Mutating a nanobody against a DUF3291 protein

The surface this nanobody covers is largely helical, with neighboring strands and a loop at its margins, and it mixes hydrophobic side chains with polar and charged ones. It belongs to a DUF3291 domain-containing protein from an Acidobacteriota bacterium.

Target sequence: MPKPNKWKFFKDADEAREYVVLLSYLPLKKFRTIPKFLRATSKIEKQLSESQGLIGYSLHAELLKKKFWTLSVWEDRKSLGAFVSHLPHRQTMIDLAYAMSQTKFTDWAVKGSDVPPDWDGAKRHMASE

Starting nanobody: QVQLQESGGGLVEAGGSLRLSCLGSGLISSIYGVGWFRQAPGKEREFVASIFSDDGSTNYADSVKGRFTISRDNAKNTVYLQMSSLKPEDTAVYYCAGLKRTHNFVWGQGTQVTVSS

Folding the sequences together gives this model.
Amino acid sequence: MPKPNKWKFFKDADEAREYVVLLSYLPLKKFRTIPKFLRATSKIEKQLSESQGLIGYSLHAELLKKKFWTLSVWEDRKSLGAFVSHLPHRQTMIDLAYAMSQTKFTDWAVKGSDVPPDWDGAKRHMASE
Amino acid sequence: QVQLQESGGGLVEAGGSLRLSCLGSGLISSIYGVGWFRQAPGKEREFVASIFSDDGSTNYADSVKGRFTISRDNAKNTVYLQMSSLKPEDTAVYYCAGLKRTHNFVWGQGTQVTVSS
Repeated sequence: MPKPNKWKFFKDADEAREYVVLLSYLPLKKFRTIPKFLRATSKIEKQLSESQGLIGYSLHAELLKKKFWTLSVWEDRKSLGAFVSHLPHRQTMIDLAYAMSQTKFTDWAVKGSDVPPDWDGAKRHMASE
Repeated sequence: QVQLQESGGGLVEAGGSLRLSCLGSGLISSIYGVGWFRQAPGKEREFVASIFSDDGSTNYADSVKGRFTISRDNAKNTVYLQMSSLKPEDTAVYYCAGLKRTHNFVWGQGTQVTVSS
């Protein structure tokens, strides 16, 4: 089973506090677009590292299946919304629209004691929607 | 649901100009970004230009910068691509795509642009 990347944390989670988790699913149509996608991912990682309200994130690449996932934890929905709807993230979605199959973004609340969320649990949560 | 329809394609001589339209209908409010793409025979579909509804910001592929202009007319629910200084290399089927707030895409059917030498 391919492994997700190690979590990067920018803040500690307060165990009693509630946070917002985002799981994004980005499937590519063809293997040959993977290099362009990975270059775009580097820009998104810089955006993440500079985003207010980010607690931490983890990336997961299923290269043989051309499936790419991001799991992130945010202080609130305002912080999450700012990341998703600003540069470079929103332009990256447009730039790569031709190369992607059906994408999906799912968010939900978790307690700080459950940070970081379990990857398998997160994927099951998206599948149940 | 939302639908997009391109129009304005045709045959034009090199150095000429053409304006494409991407007309939206249905749940237009579900779209917050529109991109133009093109696909030449035997090639992959490529990005051309984009515009976002919230701040009107635009972006262009390097191959079209200075020659193409994307714009939006909110009263007509239409996004335009003004193409000038056209080259034979611009020959392609042009598509518009809308980025929905749910982060998936809706595509138009395409309009053919042919630039003769």

Nothing here is measured: the structures and every effect on binding come from computation. Residues are numbered sequentially along each chain, without an antibody numbering scheme. Each mutant is built from, and compared with, the working design, meaning the best one so far. All mutations are in the nanobody.

1. What does L99M do in CDR3? It is predicted to be damaging. The leucine rests against target M93 and I94, and the methionine mutant cannot be placed reliably on the target. Both side chains are hydrophobic, so the difference may lie in how a longer, unbranched one fits these particular surroundings.

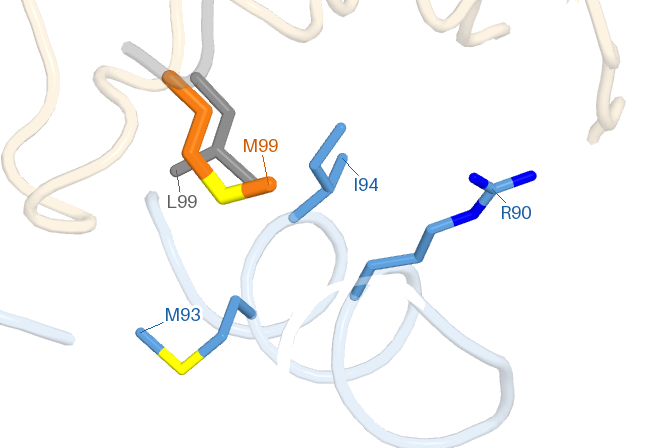
L99M beside target R90, M93 and I94, with the old side chain gray, the new one orange and target residues blue. The close-ups each come from a single predicted structure, whose polar contacts are dashed; the text counts only contacts that most of the models share.

2. How does F52Y, in CDR2, fare? The predicted effect is strongly negative. The phenylalanine lies against target R90, Q91 and I94, whereas the mutant has no dependable pose. Tyrosine adds only a hydroxyl, but that group needs room and a polar partner, which the present arrangement may not offer.

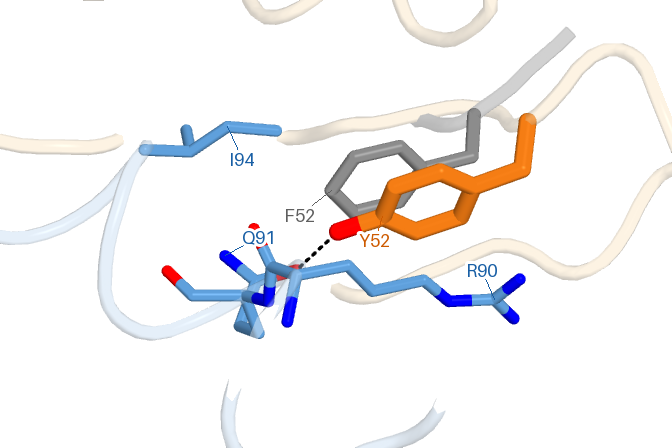
F52Y with target R90, Q91 and I94.

3. What follows from G35K in CDR1? Predicted affinity is much lower. The glycine only grazes target I94, and with lysine the placement of the nanobody becomes uncertain. A long, charged side chain is probably hard to accommodate so close to a hydrophobic residue within the interface.

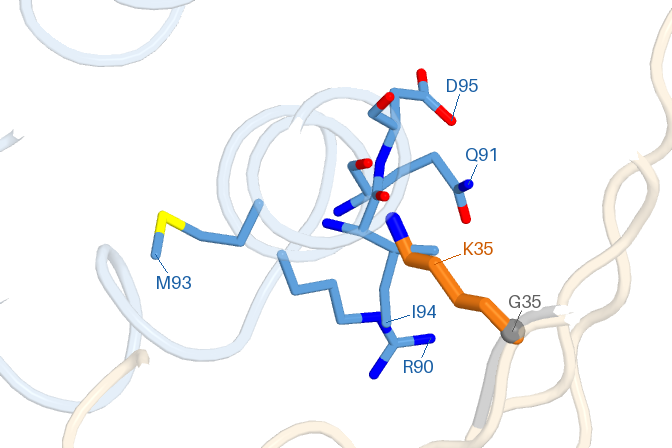
G35K superimposed on the earlier design's pose, with target R90, Q91, M93, I94 and D95.

4. And L99A, back in CDR3? It is computed to be unfavorable, and no reliable pose emerges. Alanine's methyl group is presumably too short to cover target M93 and I94 as leucine does, leaving their hydrophobic surfaces poorly matched.

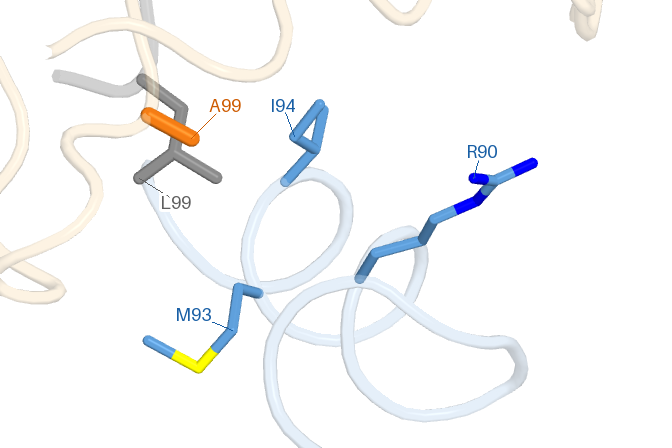
L99A with target R90, M93 and I94.

5. What happens with S57G in CDR2? Predicted binding is essentially unchanged. The serine's hydrogen bond to target R90 gives way to a faint contact, and framework F37 loses its packing against target A97. That bond seems dispensable here, perhaps because the nanobody's D54 and D55 also engage the arginine. With no gain, the working design keeps its serine.

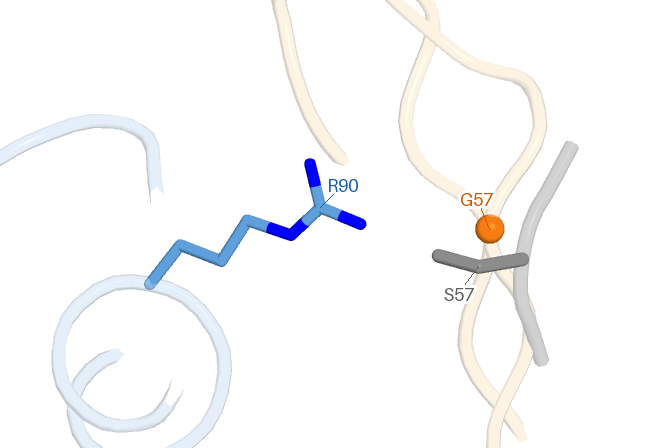
S57G with target R90.

6. What about D55M, in the same loop? Predicted binding is reduced. The aspartate forms a salt bridge with target R90, and the mutant yields no trustworthy model of the complex. Methionine could lie along an arginine's hydrocarbon stem, but it cannot balance the positive charge, which may be what matters here.

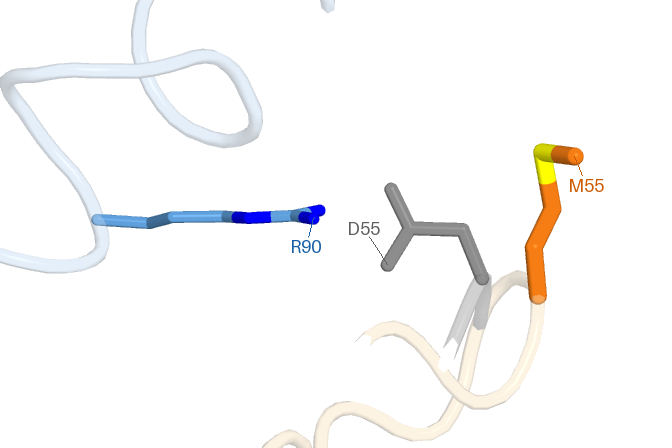
D55M with target R90.

7. Where does F52S lead? It is predicted to be severely damaging, and the nanobody finds no convincing position. The aromatic ring spans target R90, Q91 and I94, and a small polar serine can replace little of that surface. The likely cost is an unfilled space against the helix.

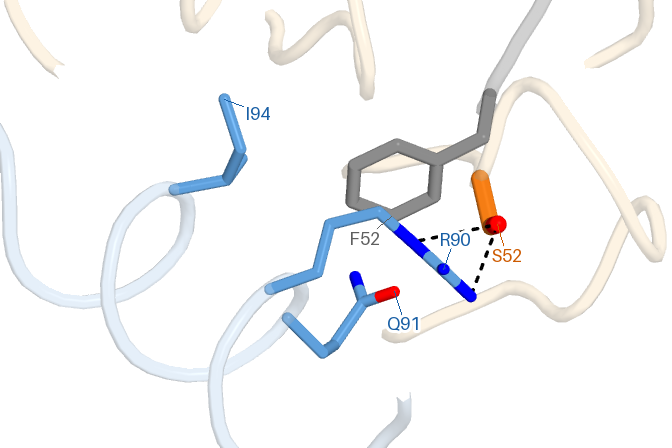
F52S with target R90, Q91 and I94.

8. How does D55S compare with the working design? Its predicted affinity is lower, and its pose is uncertain. Serine can form hydrogen bonds, but it cannot reproduce the aspartate's salt bridge to target R90. Since a hydrophobic and a polar replacement both fall short, the negative charge is probably the useful feature.

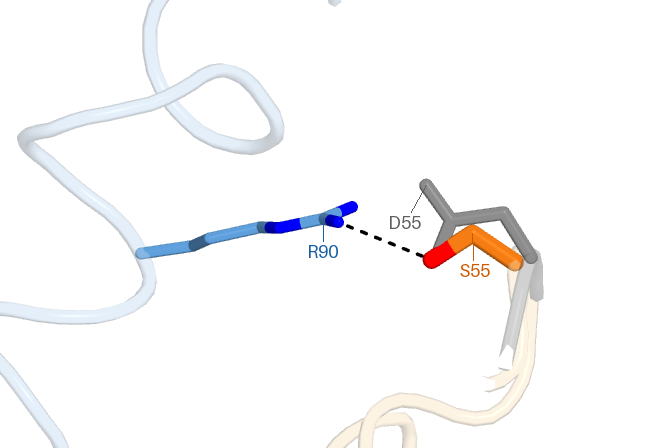
D55S with target R90.

9. What comes of T102S+H103F+N104Q in CDR3? The combination is predicted to be tolerated, with no real gain. Like the histidine, F103 packs against target V84 and F105 and makes a backbone hydrogen bond to target T103, and it also reaches target H89 and M93. S102 brushes target F105, where the threonine had no steady contact, and Q104 stays as loosely associated with target Q102 and T103 as the asparagine. Framework F37 loses its packing on target A97. Gains and losses may cancel, and none of these mutations is kept.

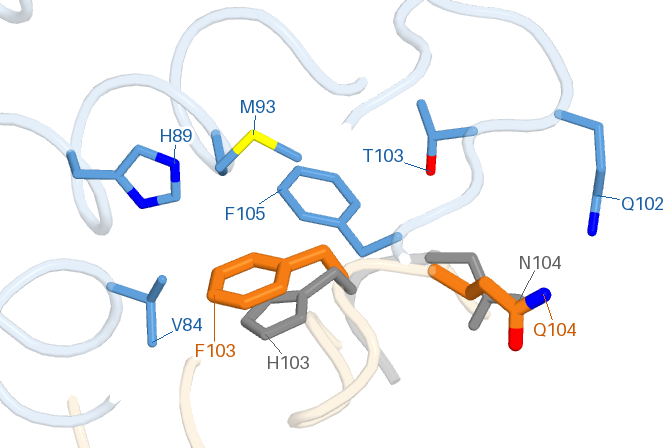
H103F+N104Q with target V84, H89, M93, Q102, T103 and F105.

10. What does G35P+S50G+F52Y do across CDR1 and CDR2? Predicted binding is greatly improved, and this mutant becomes the working design. P35 packs against target I94, which glycine hardly reached. G50 gives up the serine's hydrogen bond to target Q91, and Y52 covers target R90 and I94 but no longer Q91. Other nanobody residues adjust: N59 switches from packing against target Q91 to hydrogen bonding with it, D54 trades its salt bridge to target R90 for a hydrogen bond to S85, and E44 replaces R45 against target Y98. F52Y alone is predicted to be very damaging, so its effect depends on its companions. Glycine may make room for the tyrosine while proline fills space beside the helix, but no single mutation can take the credit.

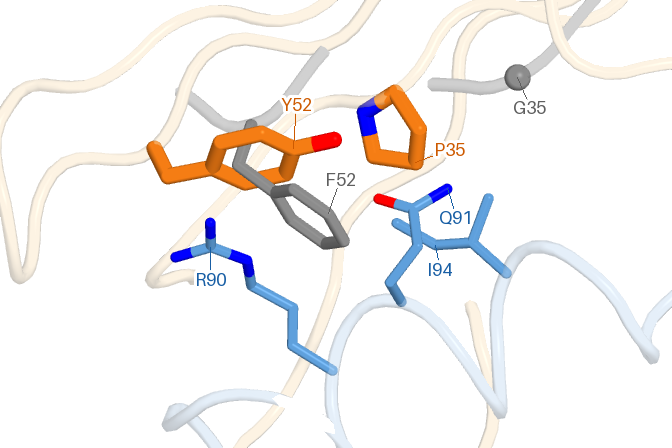
G35P+F52Y with target R90, Q91 and I94.

11. What is the effect of N104G in CDR3? It is computed to be favorable, and the mutation is carried forward. In the working design the asparagine packs against target F105, which glycine scarcely meets. The nanobody's own F105 also loses its packing on target I94. These losses do not explain the gain, though glycine may let the loop take a more comfortable backbone shape.

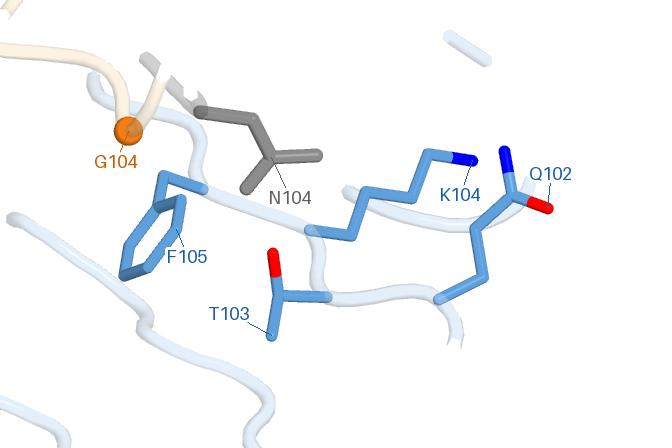
N104G with target Q102, T103, K104 and F105.

12. How does N59V, in CDR2, turn out? The predicted effect is strongly negative. The asparagine hydrogen bonds to target Q91, whereas valine has no polar side-chain group and makes only a glancing contact. The nanobody's L99 gains packing on target M93, but its E44 loses packing on target Y98. The result suggests that Q91 needs a polar partner in this arrangement.

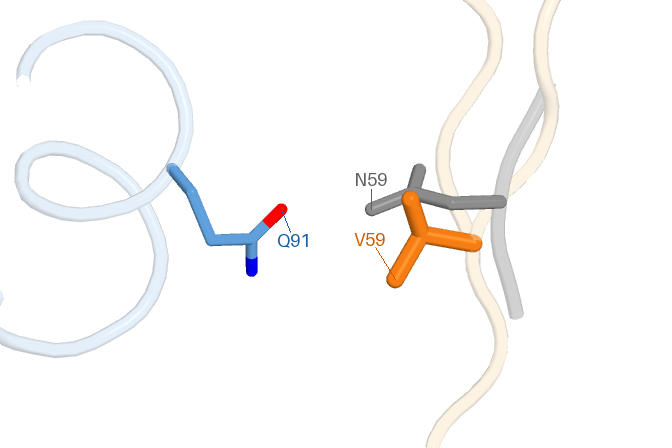
N59V with target Q91.

13. What does L99M do in the present working design? It is predicted to be advantageous, and it is kept. The leucine here packs only against target I94, while methionine extends to R90 and M93 as well. The same mutation lowers predicted affinity in the starting design. Presumably the intervening mutations reshape the space enough for a longer, flexible side chain to fit along the helix.

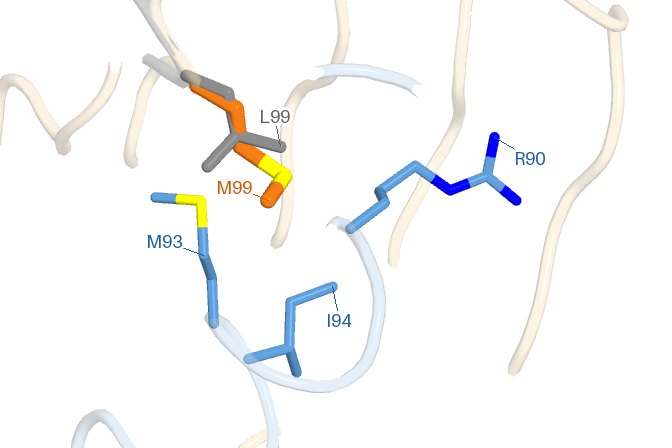
L99M with target R90, M93 and I94.

14. What about F105V, in the nanobody's CDR3? Predicted binding is sharply reduced. The phenylalanine packs against target M93 and A97, while valine only skims the target's own F105. The nanobody's M99 also loses its packing on target M93. Hydrophobic character alone seems insufficient, and the ring probably supplies both reach and support for a neighboring side chain.

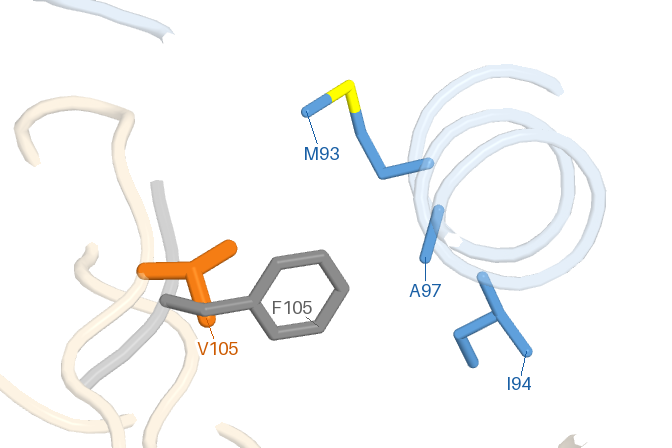
Nanobody F105V with target M93, I94 and A97.

15. What follows from Y32D in CDR1? It is computed to be highly unfavorable, with no dependable pose. The tyrosine hydrogen bonds to the backbone of target V84 and packs against V84, S85 and R90. An acid near an arginine can be attractive, but aspartate is much shorter and probably replaces neither the ring's surface nor that hydrogen bond.

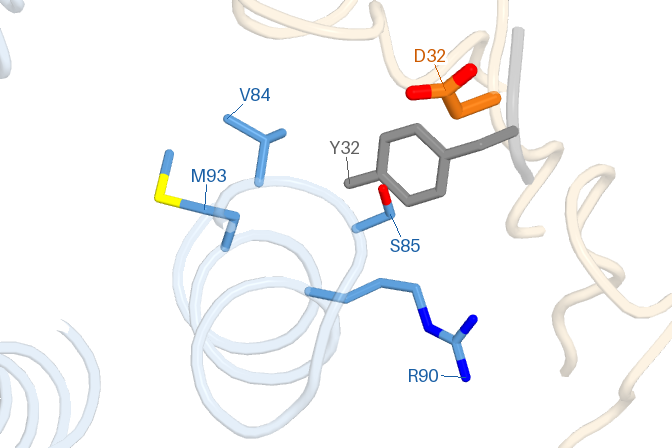
Y32D with target V84, S85, R90 and M93.

16. How does M99W fare in CDR3? Predicted affinity is far lower, and the mutant cannot be positioned with any certainty. Methionine can bend to follow target R90, M93 and I94, whereas tryptophan's rigid double ring is probably too bulky. Taken with the alanine mutant, this suggests a space suited to a medium-sized hydrophobic side chain.

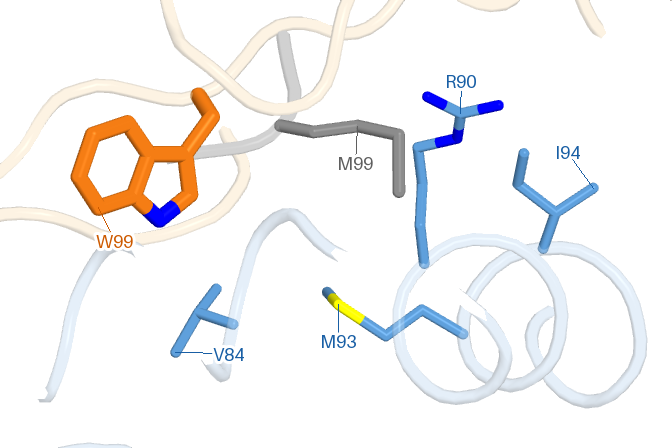
M99W superimposed on the earlier design's pose, with target V84, R90, M93 and I94.

17. What comes of D54N+S57A+F105S, spanning CDR2 and CDR3? The set is predicted to be severely damaging and gives no reliable pose. In the working design, D54 hydrogen bonds to target S85, S57 hydrogen bonds to target R90, and F105 packs against target M93 and A97. The mutations remove a charge, a hydroxyl and a ring together. The earlier S57G and F105V mutants make the ring a plausible suspect, but the effects cannot be separated.

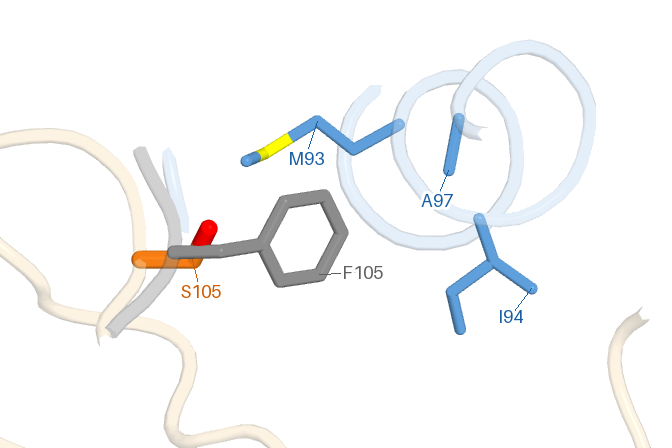
Nanobody F105S superimposed on the earlier design's pose, with target M93, I94 and A97.

18. And F105K, in the nanobody's CDR3? The predicted effect is strongly negative, and the arrangement of the complex is uncertain. Lysine has length, but it offers a charged tip where phenylalanine presents a flat, nonpolar face to target M93 and A97. That is probably a poor match for this hydrophobic patch.

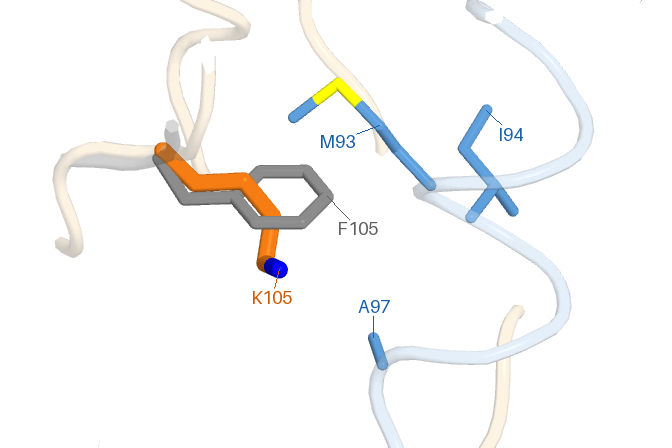
Nanobody F105K superimposed on the earlier design's pose, with target M93, I94 and A97.

The best design overall carries G35P+S50G+F52Y+L99M+N104G. Its predicted binding is greatly improved over the starting nanobody, and its interface is modelled with confidence.

Final nanobody: QVQLQESGGGLVEAGGSLRLSCLGSGLISSIYGVPWFRQAPGKEREFVAGIYSDDGSTNYADSVKGRFTISRDNAKNTVYLQMSSLKPEDTAVYYCAGMKRTHGFVWGQGTQVTVSS

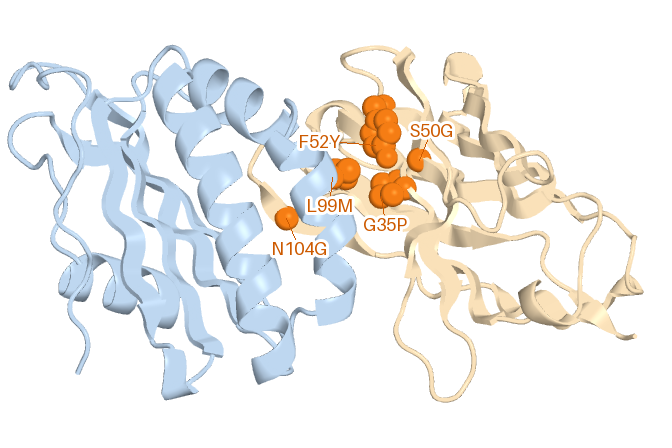
The whole final complex, with the target pale blue, the nanobody pale orange and side chains that differ from the start as orange spheres.

What, then, does this target want? The predictions favor close hydrophobic coverage of its helical M93, I94 and A97. The nanobody provides this with a phenylalanine at 105, a medium-sized side chain at 99 (methionine in the final surroundings), P35, Y52 and framework F37 and F47. Tyrosine at 52 is favored in the company of P35 and G50, and glycine is preferred at 104.

Around that core, the predictions favor a negative charge at nanobody position 55 for target R90, a hydrogen-bonding side chain at 59 for target Q91, and tyrosine at 32 against target V84, S85 and R90. Nanobody H103 packs among target L22, V84, H89, M93 and F105 and hydrogen bonds to H89, though phenylalanine is tolerated there in one combination. At the margins, nanobody D54 hydrogen bonds to target S85 and E44 forms a salt bridge with target K29, but neither is tested alone.

The predictions argue against lysine at 35 or 105, shrinking the rings at 32, 52 or 105, very small or very bulky residues at 99, and removing the charge at 55 or the amide at 59. They also caution against judging a side chain apart from its neighbors, since the computed effects at 52 and 99 depend on what surrounds them.